# Shaping a minibinder for an Hpt domain

The target is an Hpt domain-containing protein from Arthrobacter.

Target sequence: MTRRCPPLMSLGQLHDLEDSLGGETEACKGFVSNFVDMWTGRFQRLSTAIRTEDLDGAMDAALSLCAASHMVGAKRLEQCAEELIGMLRTGCLQQASMALPSMGRCGRETVHRLVEDYVMRA

Starting binder: SNLRYYDEERLRGLDPDRVVRRIREVLRANGLPTLSDSILKRLIDLVARYGMRLEEIREILAQLGVDDPETQERIRRIIVTEIEIDLR

In silico complex, binder last:
């Protein structure tokens, strides 16, 4: 297995997002802050769907996490979501459940890093 | 479910720059909000790789300032349509 572990976040992709928002750093910080605020709810929705064996709900939650992570340059969390989507596509709920603790740690670390290194930076 | 995933061989034929140009033209012709090339490329990538459902696209569009659900659905349909045209 030669897959690299991507960084938690990409400042380059965040600066690209700023440029897409007309170069408005404060608007982009607001966008990222919304991601940070929604993390716990998104993860809880995913976890609940997997625990209750709701495959369709789990797929919906995983896609939402993947899309949100992609937009804010949360590269490692995006990869985690992509891998989980793959598990869900093959119906492997047990494997997906086993991936949740690691994904949870990644998400908490990601949101902490986004706040410290992007949202709170002058 | 209407959601579809594109296979990898089809995706190799996708030209993101061409798809962005066509989407922008369709959006303008229909009086719909125009999104930046960078944002459109990100949305195209998500739809092409994951066949994104309306709710995920709608949430992203809302965060970008496009709040009207009917407008969100029209933009989603345009993105899917232009990807499919480019893939033949």
């Amino acid at each position: 297995m030669t897959r690299r572990c991507p960084p938690l976040m990409s400042l380059g992709q965040l600066h690209d997002l700023e440029d897409s928002l007309g170069g408005e750093t404060e608007a982009c910080k607001g966008f990222v802050s919304n991601f940070v605020d929604m993390w716990t709810g998104r993860f809880q929705r995913l976890s609940t769907a997997i625990r209750t064996e709701d495959l369709d709900g789990a797929m919906d939650a995983a896609l939402s996490l993947c899309a949100a992570s992609h937009m804010v340059g949360a590269k490692r969390l995006e990869q985690c979501a992509e891998e989980l989507i793959g598990m869900l596509r093959t119906g492997c709920l047990q494997q997906a459940s086993m991936a949740l603790p690691s994904m949870g740690r990644c998400g908490r670390e990601t949101v902490h890093r986004l706040v410290e290194d992007y949202v709170m930076r002058a | 479910s209407n959601l579809r995933y594109y296979d990898e061989e089809r995706l190799r034929g996708l030209d993101p720059d061409r798809v962005v140009r066509r989407i922008r033209e369709v959006l303008r012709a229909n009086g719909l909000p125009t999104l930046s090339d960078s944002i459109l490329k990100r949305l195209i990538d998500l739809v092409a790789r994951y066949g994104m459902r309306l709710e995920e696209i709608r949430e992203i569009l809302a965060q970008l300032g496009v709040d009207d659900p009917e407008t969100q659905e029209r933009i989603r349909r345009i993105i899917v349509t232009e990807i499919e045209i480019d893939l033949r």

None of these binders has been made or tested; every structure and binding effect is predicted.

## Step 1: Position 60

Introduce Ile60 to Lys and you get a steep decline in predicted binding against the starting binder, our template (the best design so far). Ile60, in helix 4, rests against the target's Met71, whereas the variant has no reliable pose. Burying a charge beside methionine is probably costly.

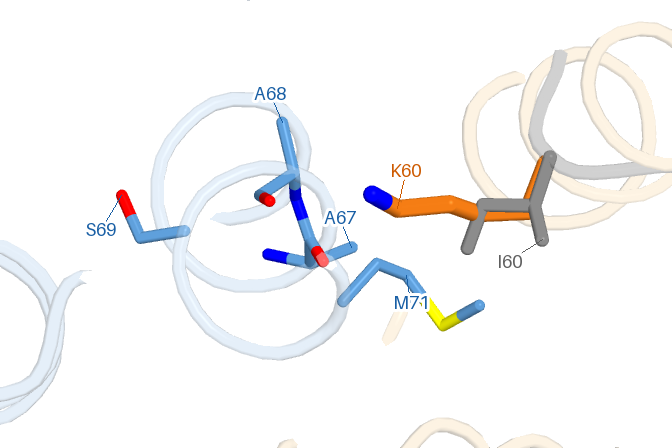
Ile60 to Lys, overlaid on the template's pose near Ala67 and Met71, with the old side chain gray, the new orange and target residues blue. These views use one predicted model apiece and draw its polar contacts as dashes; some don't hold up in repeat predictions, and the text doesn't count them.

## Step 2: Position 64

Leu64 to Asp is expected to weaken binding greatly. Leu64, also in helix 4, meets the target's Phe31; with Asp, the binder cannot be placed confidently. A short carboxylate is likely a poor partner for an aromatic ring.

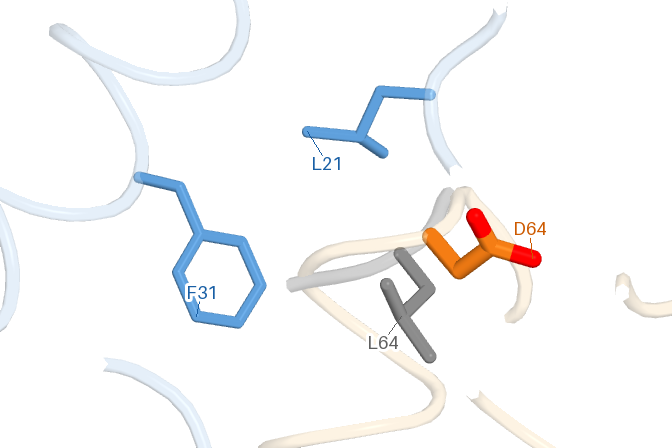
Leu64 to Asp on the template's pose, with target Leu21 and Phe31.

## Step 3: Positions 42 and 64

In the variant combining Arg42 to Leu and Leu64 to Phe, predicted recognition is poorer than the template's. Arg42, in helix 3, hydrogen-bonds to the backbone of the target's Gln13 and Met71, while Leu64 touches its Phe31. No dependable pose emerges, and either substitution could be responsible.

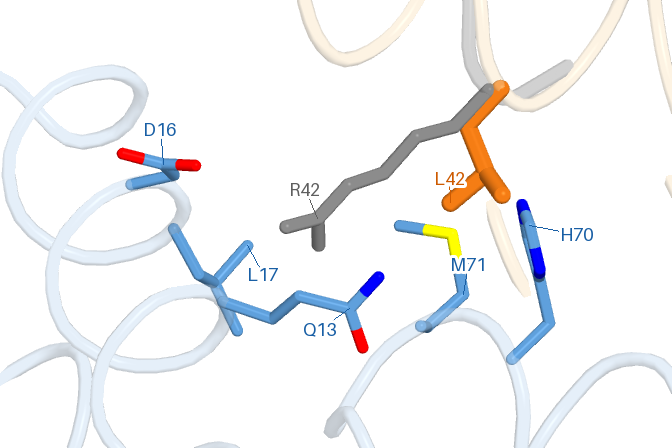
Arg42 to Leu on the template's pose, with target Gln13, His70 and Met71.

## Step 4: Position 49

Introduce Arg49 to Lys and you get essentially no shift in predicted binding. Arg49, in helix 3, forms salt bridges with the target's Glu78 and Glu82. Lysine keeps only Glu82, suggesting that the Glu78 bridge is dispensable. The template stays.

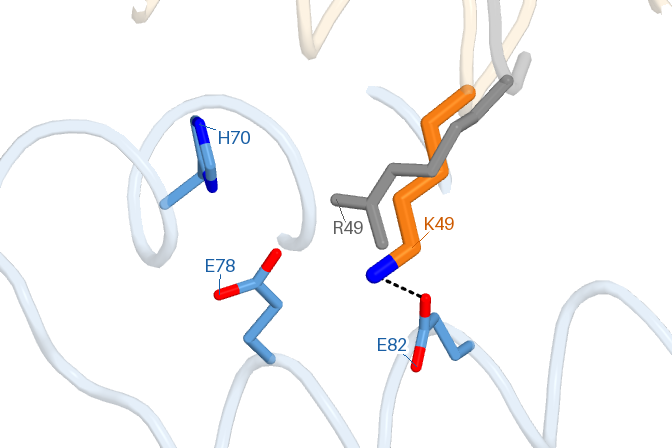
Arg49 to Lys, with target His70, Glu78 and Glu82.

## Step 5: Positions 53 and 60

Arg53 to Thr with Ile60 to Val is expected to weaken binding sharply. Threonine cannot reproduce the salt bridge from loop residue Arg53 to the target's Asp60, and valine has less reach toward its Met71. Both may matter, but the variant's pose is too uncertain to tell.

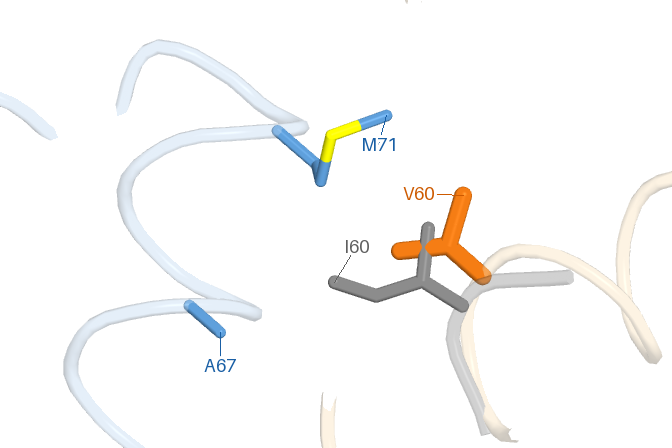
Ile60 to Val on the template's pose, with target Ala67 and Met71.

## Step 6: Positions 5 and 49

With Tyr5 to Trp and Arg49 to Lys, predicted recognition roughly equals the template's. Loop residue Tyr5 touches the target's Arg89, but in the variant's shifted pose neither Trp5 nor Lys49 holds a steady contact. The binder's Met52 gains the target's Leu63, perhaps compensating. Neither substitution is kept.

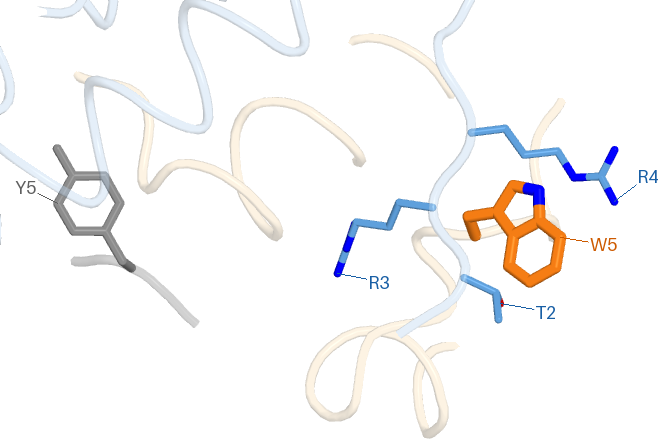
Tyr5 to Trp, with the old binder overlaid on the new pose near target Thr2, Arg3 and Arg4.

## Step 7: Positions 39 and 63

Introduce Ile39 to Asn with Gln63 to Ile and predicted binding falls steeply. Ile39, in helix 3, touches the target's Ser20, and Gln63, in helix 4, its Phe31. The variant lacks a credible pose. Both replacements are less helix-friendly, a possible cause that this pair cannot settle.

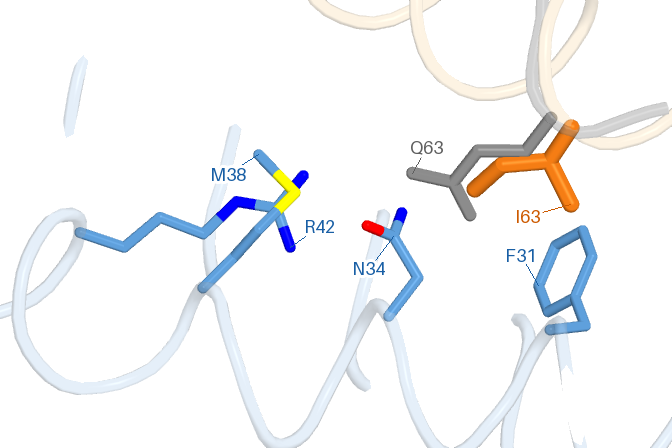
Gln63 to Ile on the template's pose, with target Phe31 and Asn34.

## Step 8: Position 38

Ser38 to Val is expected to improve binding. Serine, in helix 3, only grazes the target's Asp16 and Ser20; valine nestles against both, although the binder's Ile39 loses Ser20. The branched side chain probably fills space that serine leaves open. This becomes the template.

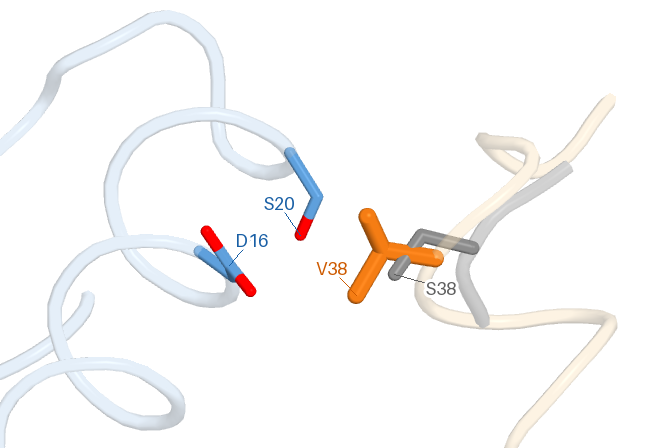
Ser38 to Val, with target Asp16 and Ser20.

## Step 9: Position 60

In the Ile60 to Ala variant, predicted recognition is poorer than the template's. Isoleucine reaches the target's Met71, while alanine makes no lasting contact. Read alongside step 1, this suggests the position needs both bulk and nonpolar character.

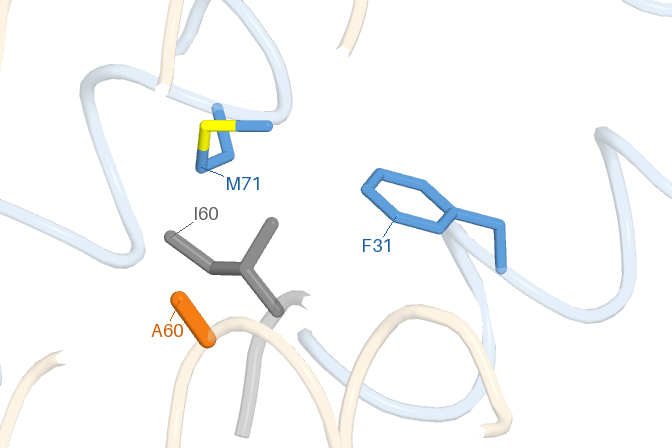
Ile60 to Ala, with target Phe31 and Met71.

## Step 10: Positions 46 and 59

Introduce Leu46 to Val with Glu59 to Asp and predicted binding hardly shifts. In helix 3, Val46 retains leucine's contacts with the target's Ala67 and His70 but loses Met71. In helix 4, Asp59 preserves the salt bridge to the target's Arg42. Similar chemistry apparently suffices, and the template stays.

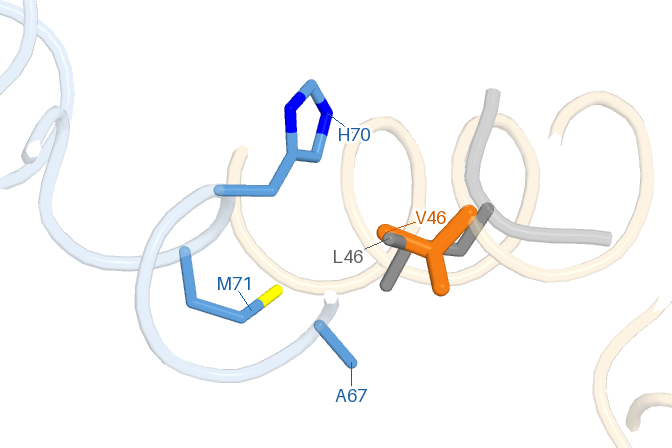
Leu46 to Val, with target Ala67, His70 and Met71.

## Step 11: Position 42

Arg42 to Leu is expected to improve binding. Leucine gives up arginine's hydrogen bonds to the target backbone at Gln13 and Met71, yet still lies against His70 and Met71 and keeps a backbone hydrogen bond to His70. The binder's Tyr50 gains a hydrogen bond to the target's Glu78.

Leucine plausibly suits the methionine surface better than a charge does. This casts suspicion on Phe64 in step 3, though that template lacked Val38. Leu42 is carried forward.

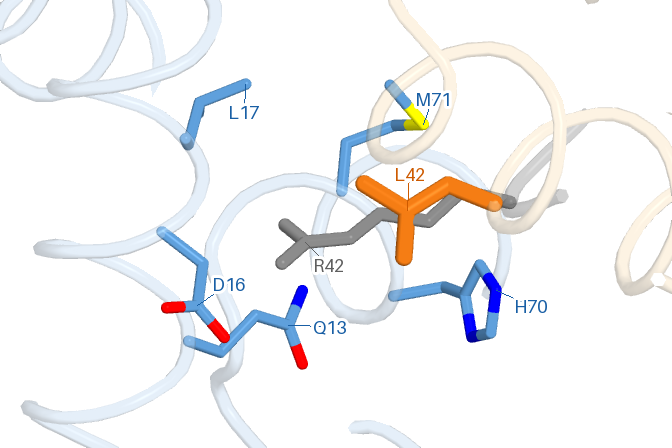
Arg42 to Leu, with target Gln13, His70 and Met71.

## Step 12: Positions 39 and 53

With Ile39 to Leu and Arg53 to Lys, predicted recognition is far poorer than the template's. The pose shifts: residue 39 trades the target's Leu17 for Ser20, and Lys53 still pairs with its Asp60. The binder's Leu42 loses its backbone hydrogen bond to the target's His70, and Asp45 loses contact there too. These losses may contribute, but neither substitution is isolated.

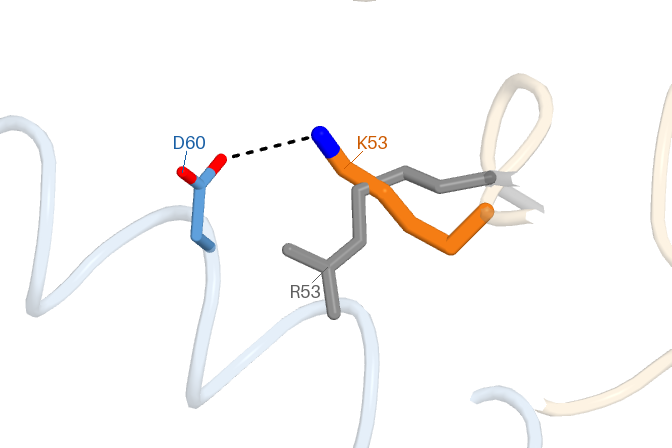
Arg53 to Lys near target Asp60, with the old binder overlaid on the new pose.

## Step 13: Positions 4 and 43

Introduce Arg4 to Val with Leu43 to Phe and you get a large decline in predicted binding, with no trustworthy pose. Loop residue Arg4 has no steady target contact, and Leu43, in helix 3, just brushes the target's Met71. Such sparse contacts explain little; phenylalanine might crowd the interface or the binder's core.

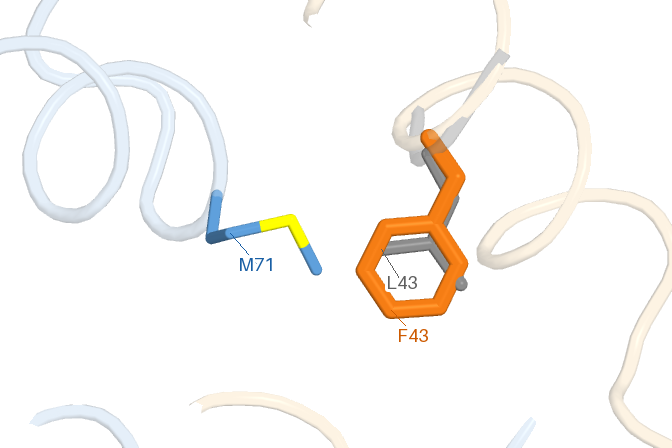
Leu43 to Phe on the template's pose, with target Met71.

## Step 14: Positions 46 and 67

Leu46 to Ala with Asp67 to Thr is expected to improve binding. Ala46 keeps the target's Ala67 but relinquishes His70 and Met71, while the binder's loop position 67 makes no steady contact before or after. As the pose shifts, the binder's Tyr50 gains the target's Leu63 and Ala67, and Val38 gains Leu17. Leu42 loses the target's His70, and Arg49 its bridge to Glu82.

The smaller residue may let helix 3 settle differently, though Thr67 could also contribute. Both join the template.

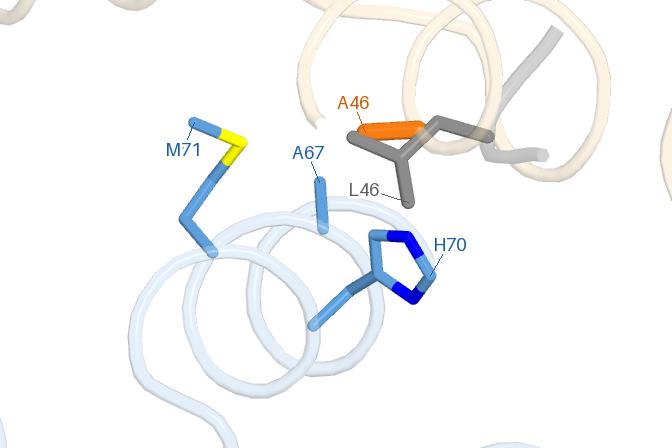
Leu46 to Ala, with target Ala67, His70 and Met71.

## Step 15: Positions 39 and 45

With Ile39 to Leu and Asp45 to Glu, predicted recognition improves over the template's. Leu39 only skims the target's Leu17, which isoleucine contacts more fully. In helix 3, Glu45 keeps aspartate's contact with the target's His70 and adds a hydrogen bond, plausibly through its longer reach. The binder's Leu64 also gains the target's Phe31.

Credit cannot be divided, and both are kept. Leu39's tolerance here points toward Lys53 in step 12, although the templates differ.

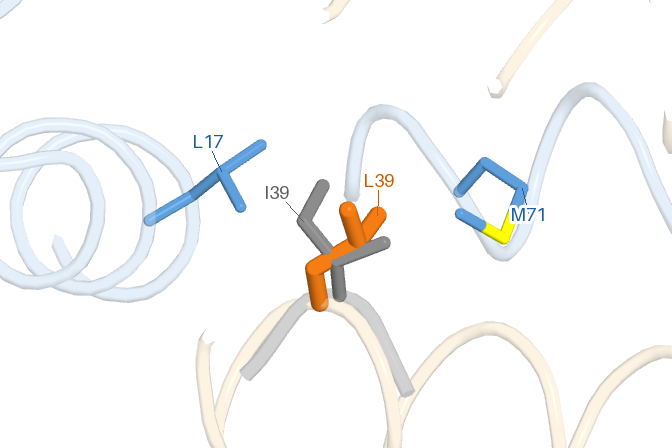
Ile39 to Leu, with target Leu17 and Met71.

## Step 16: Position 41

Introduce Lys41 to Arg and you get no real shift in predicted binding. Neither side chain at this helix 3 position steadily touches the target, which probably explains the indifference. Lys41 stays.

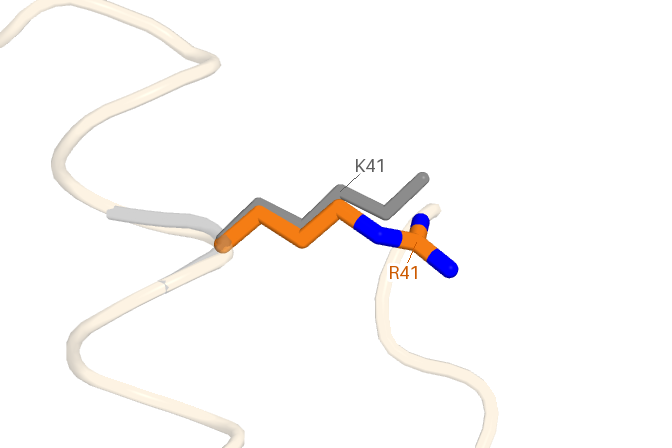
Lys41 to Arg, with no target residue near enough to draw.

## The resulting design

The best design comes from step 15 and carries Val38, Leu39, Leu42, Glu45, Ala46 and Thr67. It has a confidently modelled interface and is predicted to bind far better than the starting binder.

Its sequence: SNLRYYDEERLRGLDPDRVVRRIREVLRANGLPTLSDVLLKLLIEAVARYGMRLEEIREILAQLGVTDPETQERIRRIIVTEIEIDLR

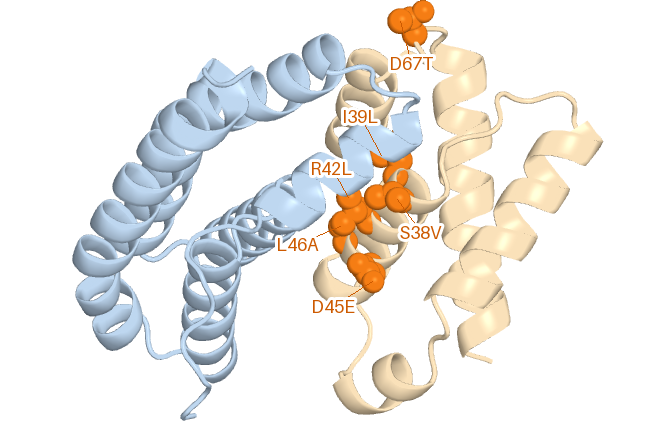
The whole complex, with the target pale blue, the binder pale orange and side chains changed from the start as orange spheres.

## What this target wants

The predictions favor nonpolar side chains around the target's Met71 and Phe31, supplied by the binder's Leu42, Leu43, Ile60 and Leu64. They also favor Val38 against the target's Asp16, Leu17 and Ser20 and, with evidence only from paired substitutions, a small residue at 46 facing its Ala67 and glutamate at 45 reaching its His70.

The binder's Tyr50, never varied, spans the target surface from Leu63 to Glu82 and hydrogen-bonds to Glu78 and Glu82. Arg53 pairs with the target's Asp60 and seems worth keeping, since both variants replacing it fare poorly, albeit with other changes. Binder positions 41 and 49 tolerate swaps between lysine and arginine.

The predictions disfavor lysine or alanine at binder position 60, aspartate at 64 and, less certainly, phenylalanine at 43 or 64.